The binder, an antibody Fv, covered a patch of helices and connecting loops where nonpolar side chains lay among charged and polar ones. This surface belonged to a C_GCAxxG_C_C family protein from Eubacteriales.

Target sequence: MDHTKRAQALRDVKERHYNCCQAALLPFAEEQGLDHEDICRLAAQFGAGMRRGSVCGAATGGLMALGLLGADEETAVEFQRRFRARAGAMDCRDLLEAAQKQGEEKKPHCDRVVALAVALVDELTAGKER

Starting design: VH: EVQLVQSGAEVKKPGESLKISCKGSGYSSTRNAIGWVRQMPGKGLEWMGIIIFILNLARYSPSFQGQVTISADKSITTAYLQWSSLKASDTAMYYCARIIWIGNLGYWGQGTLVTVSS VL: DIVMTQTPLSSPVTLGQPASISCRSSQSVLDDAGIQHLSWLQQRPGQPPRLLIYDASDRFSGVPDRFSGSGAGTDFTLKISRVEAEDVGVYYCMQNYKRPFTFGGGTKVEIK

In silico complex, binder last:
């Protein structure tokens, strides 16, 4: 039930890479009883901003989790607004450039953004789904 | 308080159909996964399968694939286990359980005894 | 399928004494993110099963601290530090790592 801890544990795995989309989505999908490997396959192509530096995989995984949890369009728009406000951008390219300018390594940066996405899903679904 | 309340005991003849229910309360109906577990008389526990309410998606243990139908009505937070044609070997206690965390069976119904005899 | 083997089949115990139940899986139930997908259930006579331990060592809500779980990979143990009369029943291990989920054959704990 601690989605952020599960997401970080997935990101800490050394022998297998969990991309940001997988790590943000899996804790919520697994809690709903969905198969781990099915979700890994579903989310595989959304790492590194869809492999092209586009929308952050963590944001994509968060939006997929909201969809899975039955959130409406208004909630999804609010997720994106809060994500952009706290992370500074939506696109993987822009987030990485900002982190590099501040001297942050890629991995710690991506882990922090995954944690943000997971926290936002928790915030936006709190008190509705017990 | 999370509760799972199952339908009452059933006495049936071979060949008859049956649908038993598991109604949940004390949590959200749209974010629910219910597993079904069989316990034959004097025996251990057997995993039958799961229903994921949000996707209306059932998954079965291979031993039970094609033998039962697992379904749900999420508007009333209820899962179902159903046979189209009962056999004497279906005589057992059937439990539902709510999935918590990654696949753990955290909350259990009281059980439904199904007796199939001529 | 992952086969779960429990020993002993029966564990008669004097009130107030410890009990120890072993569960061995035919393959590891450790996921790559560090979760041991092993749980322990208690079934008292005439009652449904009840979750005691999940993730090999974590007590479920409302479970007394005399119950503890340990182990890793393929070998797991449930311990009851001081058996009480209410602890009589059958104990099952269960793996929730790979489908289909599977249970051990059960261990009957009884007061001698």

All structures were modelled, and each edit's effect on binding was computed rather than measured. HC and LC mark the binder's heavy and light chains, each numbered sequentially; residues without either prefix are the target's. Each mutant was built from and compared with the reference, the best design up to that point.

## Mutant 1: LC 32 and 35

LC p.Asp32Trp + LC p.Ile35Trp was predicted to bind worse than the starting design. In CDR-L1, LC Asp32 had rested against Val13 and Tyr18 and hydrogen-bonded to the latter, while LC Ile35 had grazed Arg6. The mutant could not be placed reliably. Two bulky indoles may have crowded this loop.

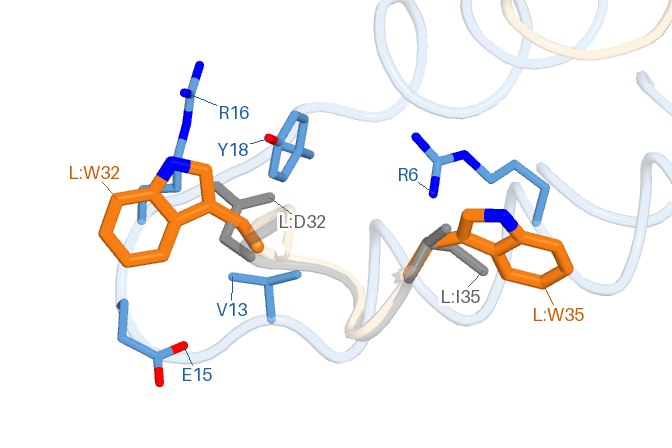
LC p.Asp32Trp + LC p.Ile35Trp near Arg6, Val13 and Tyr18, with old side chains gray, new ones orange and target residues blue. Only one of the repeated predictions is pictured each time, with dashes for its possible hydrogen bonds; the discussion ignores those that don't recur across predictions.

## Mutant 2: HC 33

HC p.Ala33His came out behind in the prediction. The alanine, in CDR-H1, had only brushed Gln32, and histidine gave no dependable model of the complex. An imidazole ring was perhaps too large or too polar for that space.

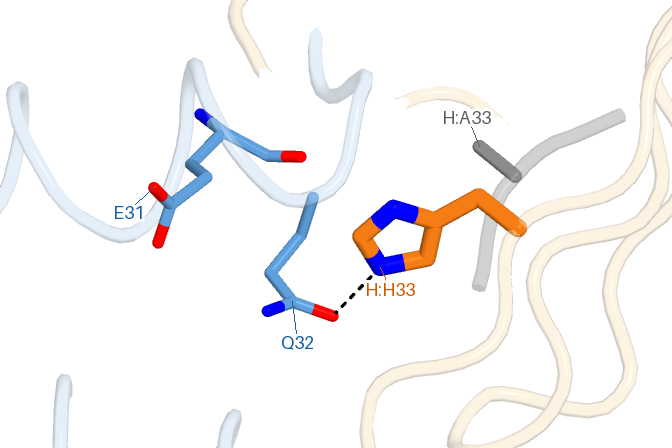
HC p.Ala33His beside Glu31 and Gln32.

## Mutant 3: HC 32 and 55

Computed binding went down with HC p.Asn32Asp + HC p.Leu55Asn. HC Asn32 had made marginal contact with Gln32, and HC Leu55 in CDR-H2 had lain against Leu34. The new arrangement was uncertain. Losing a nonpolar leucine pairing was a plausible cost, although the added charge could also have mattered.

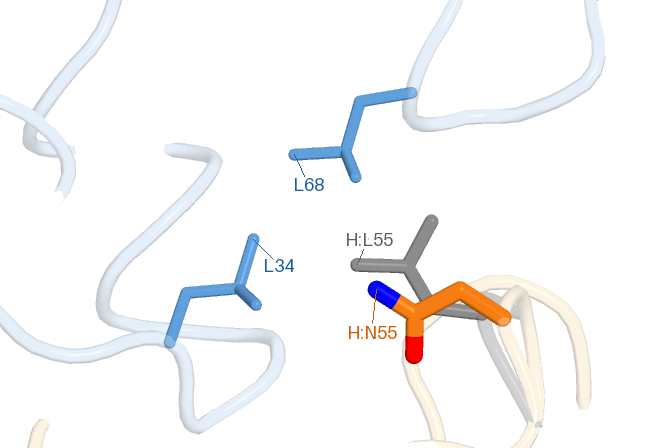
HC p.Leu55Asn, overlaid on the reference pose, near Leu34 and Leu68.

## Mutant 4: HC 33 and 101

HC p.Ala33Val + HC p.Trp101Tyr was predicted to boost binding greatly and became the reference. Valine packed against Gln32, which alanine had hardly reached, suggesting that a small branched side chain filled the gap. In CDR-H3, tyrosine kept tryptophan's contact with Met1 but gave up Arg6.

Elsewhere, HC Ile102 gained contact with Met1 and LC Ile35 settled against Arg6. HC Ile52 left Leu34, HC Ile54 left Leu68, and HC Arg59 lost its salt bridge to Asp38. Neither edit could be credited alone.

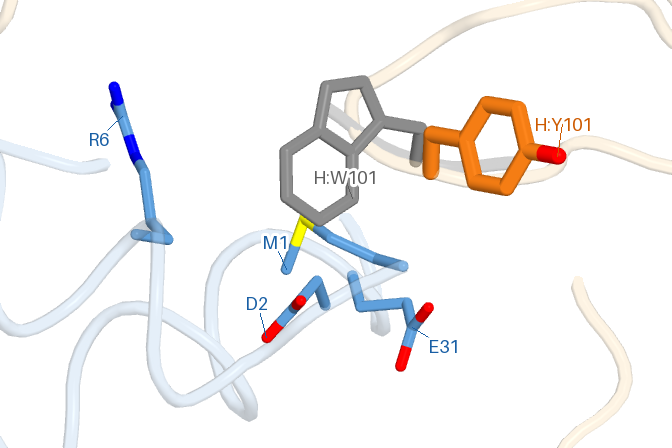
HC p.Trp101Tyr among Met1, Asp2, Arg6 and Glu31.

## Mutant 5: HC 28 and LC 32

HC p.Ser28Asp + LC p.Asp32Gln came out far behind the new reference in the prediction. HC Ser28 had sat against Glu129, and LC Asp32 had retained its contacts with Val13 and Tyr18. No trustworthy pose emerged. Repulsion between the new aspartate and Glu129 was one possible cause, but the two edits were not tested separately.

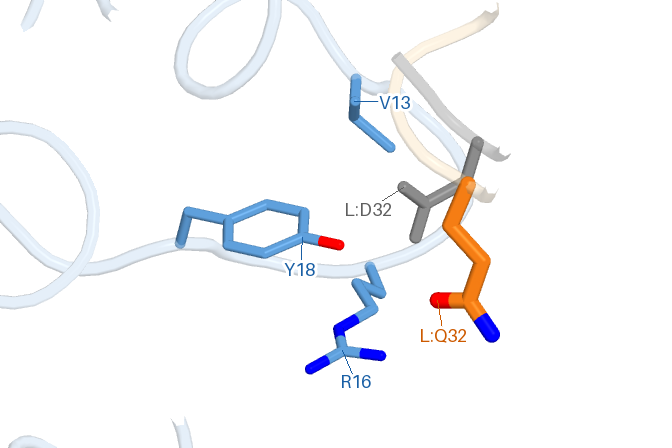
LC p.Asp32Gln near Val13, Arg16 and Tyr18.

## Mutant 6: LC 32

On its own, LC p.Asp32Lys was predicted to diminish binding sharply. Aspartate had met Val13 and hydrogen-bonded to Tyr18, whereas lysine's contacts could not be established. With Arg16 nearby, a long, positively charged side chain probably suited this loop of the target poorly.

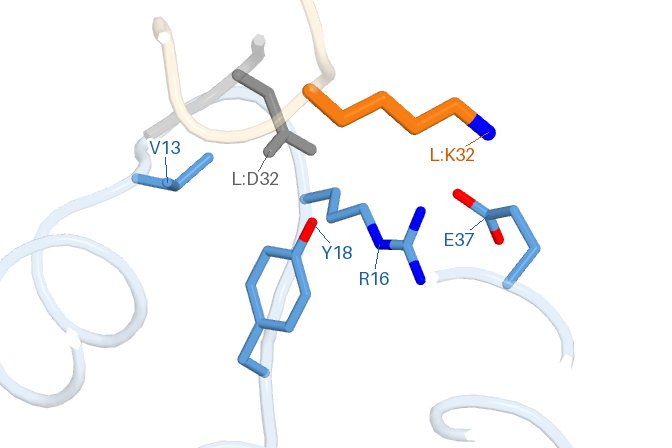
LC p.Asp32Lys with Val13, Arg16, Tyr18 and Glu37.

## Mutant 7: HC 33 and LC 33

With HC p.Val33Thr + LC p.Ala33Asn, computed binding went down steeply. HC Val33 had leaned on Gln32, and LC Ala33 had fitted against the helical residues Ala9 and Leu10. The mutant had no convincing placement. Both edits put polar groups where nonpolar ones had packed, and asparagine also added bulk, so either could have been responsible.

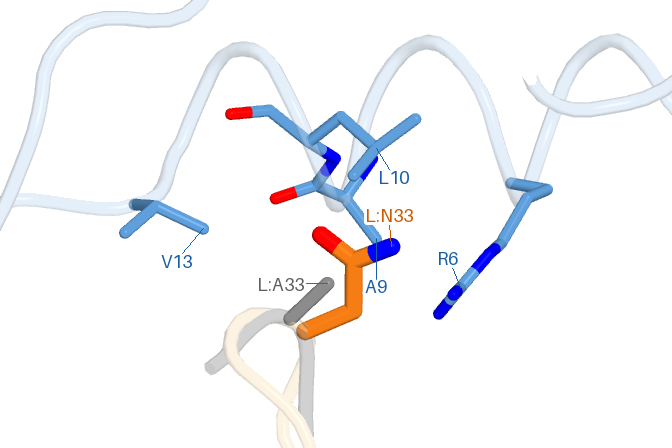
LC p.Ala33Asn, superimposed on the reference pose, beside Ala9 and Leu10.

## Mutant 8: HC 31 and LC 32

The pair HC p.Arg31Thr + LC p.Asp32Ser was predicted to bind far worse. HC Arg31 in CDR-H1 had stretched along Leu69 and Glu129, forming a salt bridge to Glu129 and a hydrogen bond to the Thr125 backbone. LC Asp32 had engaged Val13 and Tyr18. The new contacts remained unresolved. Threonine lacked arginine's reach and charge, a likely cost, though the serine may have contributed.

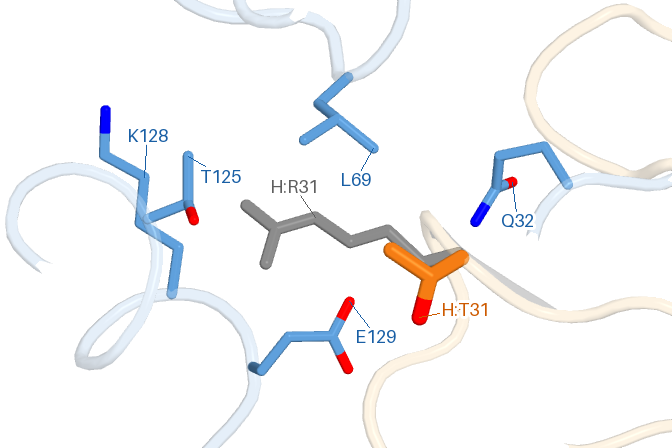
HC p.Arg31Thr, laid over the reference pose, near Leu69, Thr125 and Glu129.

## Mutant 9: HC 58 and 101

HC p.Ala58Ser + HC p.Tyr101Gly came out ahead in the prediction, and both edits were carried forward. Neither residue at HC 58, in CDR-H2, touched the target consistently. HC Tyr101 had rested on Met1, whereas glycine only skimmed Glu30 and Glu31, and LC Ile35 loosened from Arg6. The contacts did not explain the gain. Glycine might have let CDR-H3 relax, or serine might have acted indirectly.

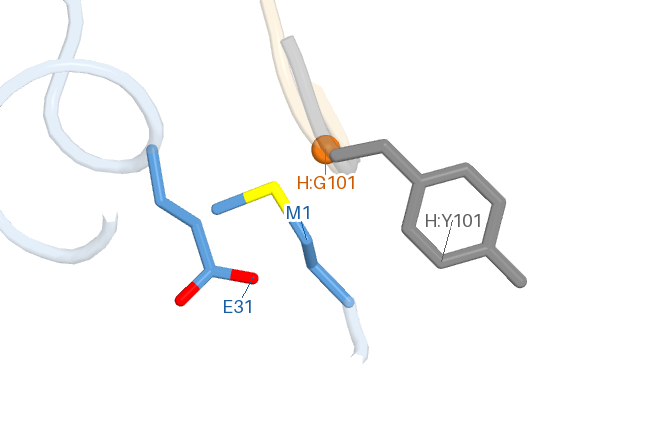
HC p.Tyr101Gly near Met1 and Glu31.

## Mutant 10: LC 32

LC p.Asp32Pro left computed binding about level, so the reference stood. Aspartate had contacted Val13, hydrogen-bonded to Tyr18 and, in this reference, formed a salt bridge with Arg16. Proline kept only packing against Tyr18. The polar bonds therefore seemed dispensable, perhaps because a rigid ring against the aromatic side chain compensated for them.

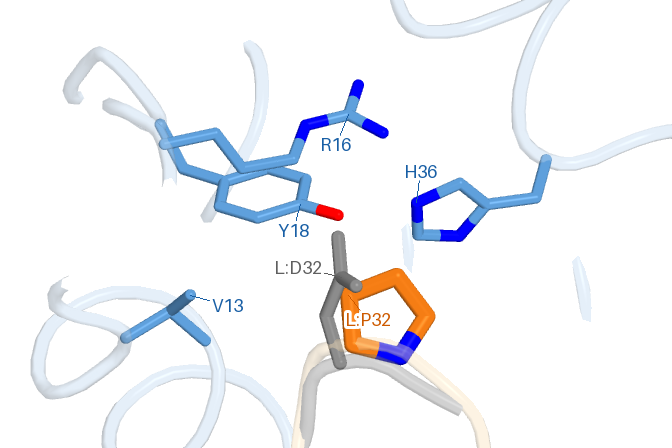
LC p.Asp32Pro among Val13, Arg16, Tyr18 and His36.

## Mutant 11: LC 35

Computed binding went up with LC p.Ile35Leu, making this mutant the reference. Leucine, like isoleucine, made only glancing contact with Arg6, and LC Asp32 lost its salt bridge to Arg16. These contacts offered no explanation, although the different branching may have fitted CDR-L1 better.

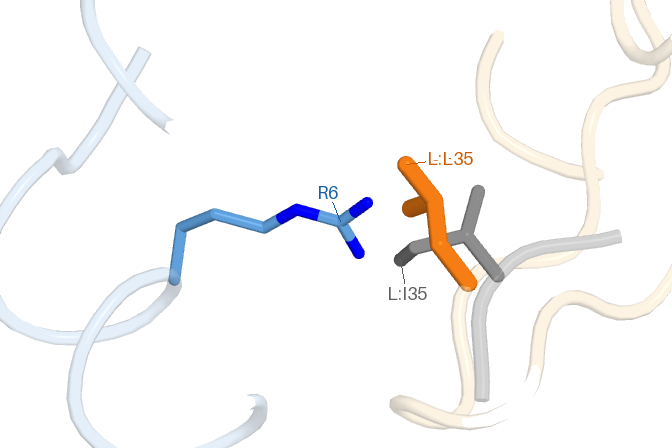
LC p.Ile35Leu beside Arg6.

## Mutant 12: HC 31 and LC 35

HC p.Arg31Val + LC p.Leu35Glu was predicted to diminish binding greatly. HC Arg31 had lain against Leu69 and Thr125, bonding to the Thr125 backbone and, through its own backbone, to Gln32. LC Leu35 had just reached Arg6. No reliable complex resulted. Valine was probably too short to replace arginine, and any attraction between glutamate and Arg6 did not rescue the pair.

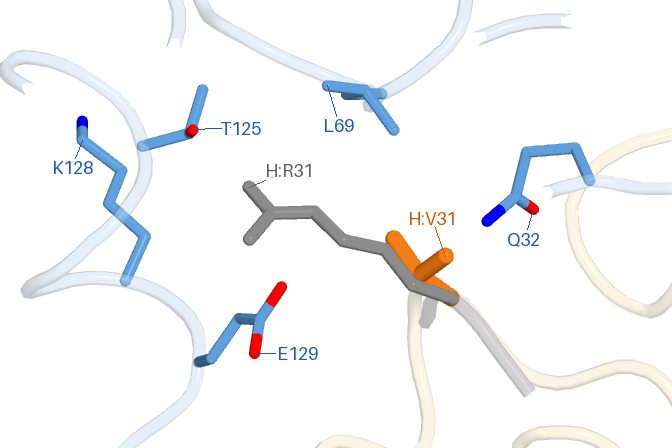
HC p.Arg31Val, overlaid on the reference pose, near Gln32, Leu69 and Thr125.

## Mutant 13: HC 31 and LC 37

In the prediction, HC p.Arg31His + LC p.His37Phe came out behind. HC His31 kept contact with Leu69 and packed against and hydrogen-bonded to Glu129, but lacked arginine's bonds to Gln32 and Thr125. In CDR-L1, LC Phe37 brushed Arg6, where histidine had made no lasting contact. The lost bonds may have outweighed the new one, though phenylalanine's share was unknown.

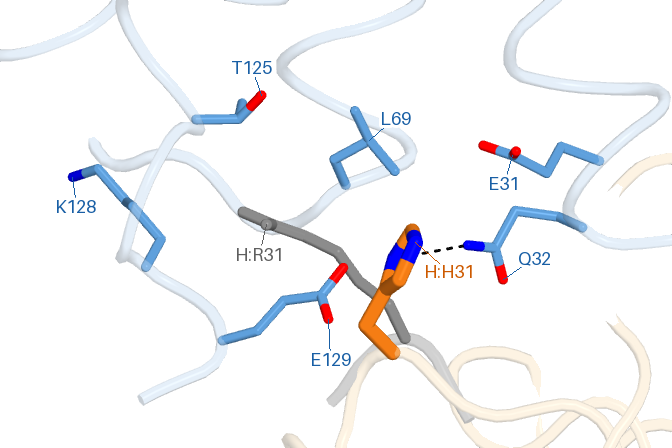
HC p.Arg31His with Gln32, Leu69, Thr125 and Glu129.

## Mutant 14: HC 52 and LC 32

HC p.Ile52Ser + LC p.Asp32Gln was predicted to bind about as well as the reference and was not kept. In CDR-H2, serine exchanged isoleucine's packing against Gln32 and Gly33 for a hydrogen bond to Gln32. LC Gln32 gave up Val13, lay along Arg16 and hydrogen-bonded to Arg16, Tyr18 and Glu37. Both edits may have been neutral, or a gain may have offset a loss. Glutamine's tolerance here cast suspicion on HC p.Ser28Asp in mutant 5, although the backgrounds differed.

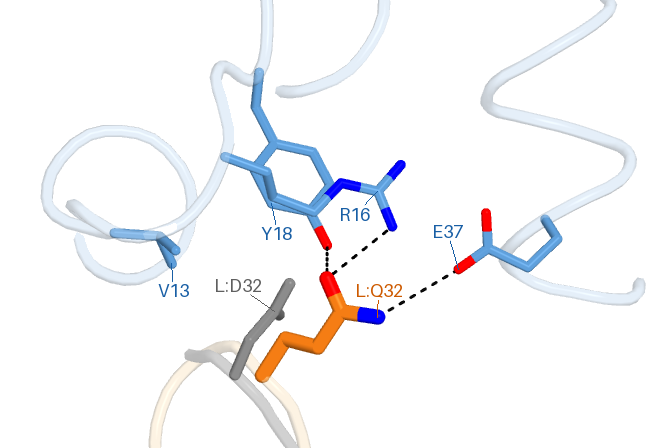
LC p.Asp32Gln with Val13, Arg16, Tyr18 and Glu37.

## Mutant 15: HC 52

The single edit HC p.Ile52Asp sent computed binding far down. Isoleucine had covered Gln32 and Gly33, while the aspartate mutant could not be positioned with confidence. Since serine had been tolerated in the previous pair, burying a negative charge near this acidic stretch of the target seemed a likelier cause than lost bulk alone.

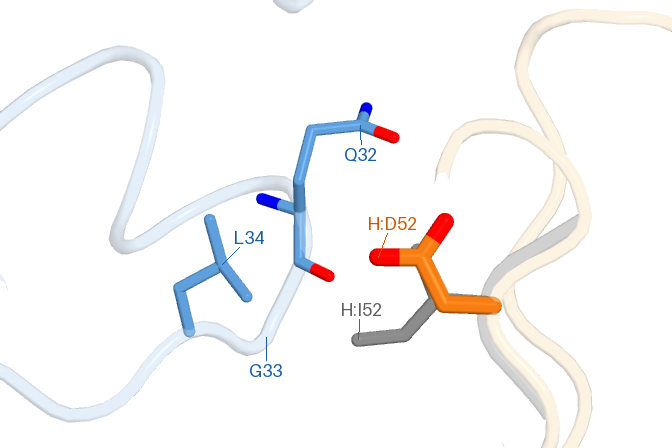
HC p.Ile52Asp, superimposed on the reference pose, beside Gln32, Gly33 and Leu34.

## The resulting design and the target's preferences

Mutant 11 was the best overall and was predicted to bind far better than the start. It carried HC p.Ala33Val + HC p.Ala58Ser + HC p.Trp101Gly + LC p.Ile35Leu, and its interface was modelled with confidence.

Final design: VH: EVQLVQSGAEVKKPGESLKISCKGSGYSSTRNVIGWVRQMPGKGLEWMGIIIFILNLSRYSPSFQGQVTISADKSITTAYLQWSSLKASDTAMYYCARIIGIGNLGYWGQGTLVTVSS VL: DIVMTQTPLSSPVTLGQPASISCRSSQSVLDDAGLQHLSWLQQRPGQPPRLLIYDASDRFSGVPDRFSGSGAGTDFTLKISRVEAEDVGVYYCMQNYKRPFTFGGGTKVEIK

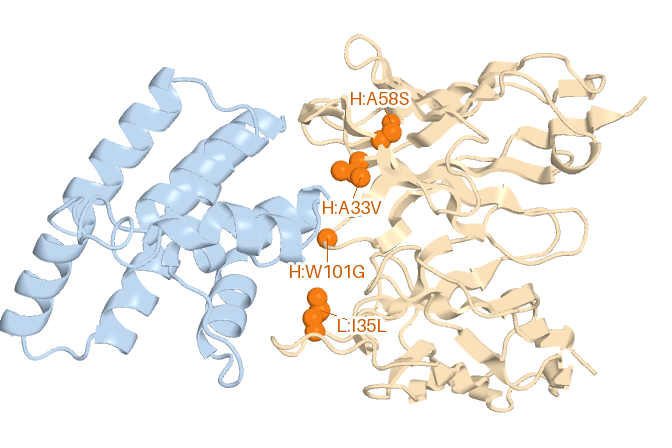
The whole final complex, with the target pale blue, the binder pale orange and side chains that differ from the start as orange spheres.

The predictions favored nonpolar side chains around Gln32 and Gly33, supplied by HC Val33 and HC Ile52, with the long HC Arg31 reaching Leu69 and the Thr125 backbone. Further packing came from HC Ile54 on Leu69, HC Leu55 on Leu34 and Leu68, HC Ile102 on Met1 and Glu30, and the small LC Ala33 on Ala9 and Leu10. Two polar links were never varied: the LC Asp31 salt bridge to Arg6 and the LC Arg99 hydrogen bond to the Gly33 backbone.

HC 101 needed no aromatic ring, and leucine was preferred to isoleucine at LC 35. LC 32, facing Tyr18, accepted aspartate, proline or, in one pairing, glutamine. The clearest things to avoid were lysine at LC 32, aspartate at HC 52 and histidine at HC 33. With less certainty, because the edits came in pairs, the predictions also disfavored shorter residues at HC 31, aspartate at HC 28, asparagine at HC 55 or LC 33, and tryptophans at LC 32 and LC 35.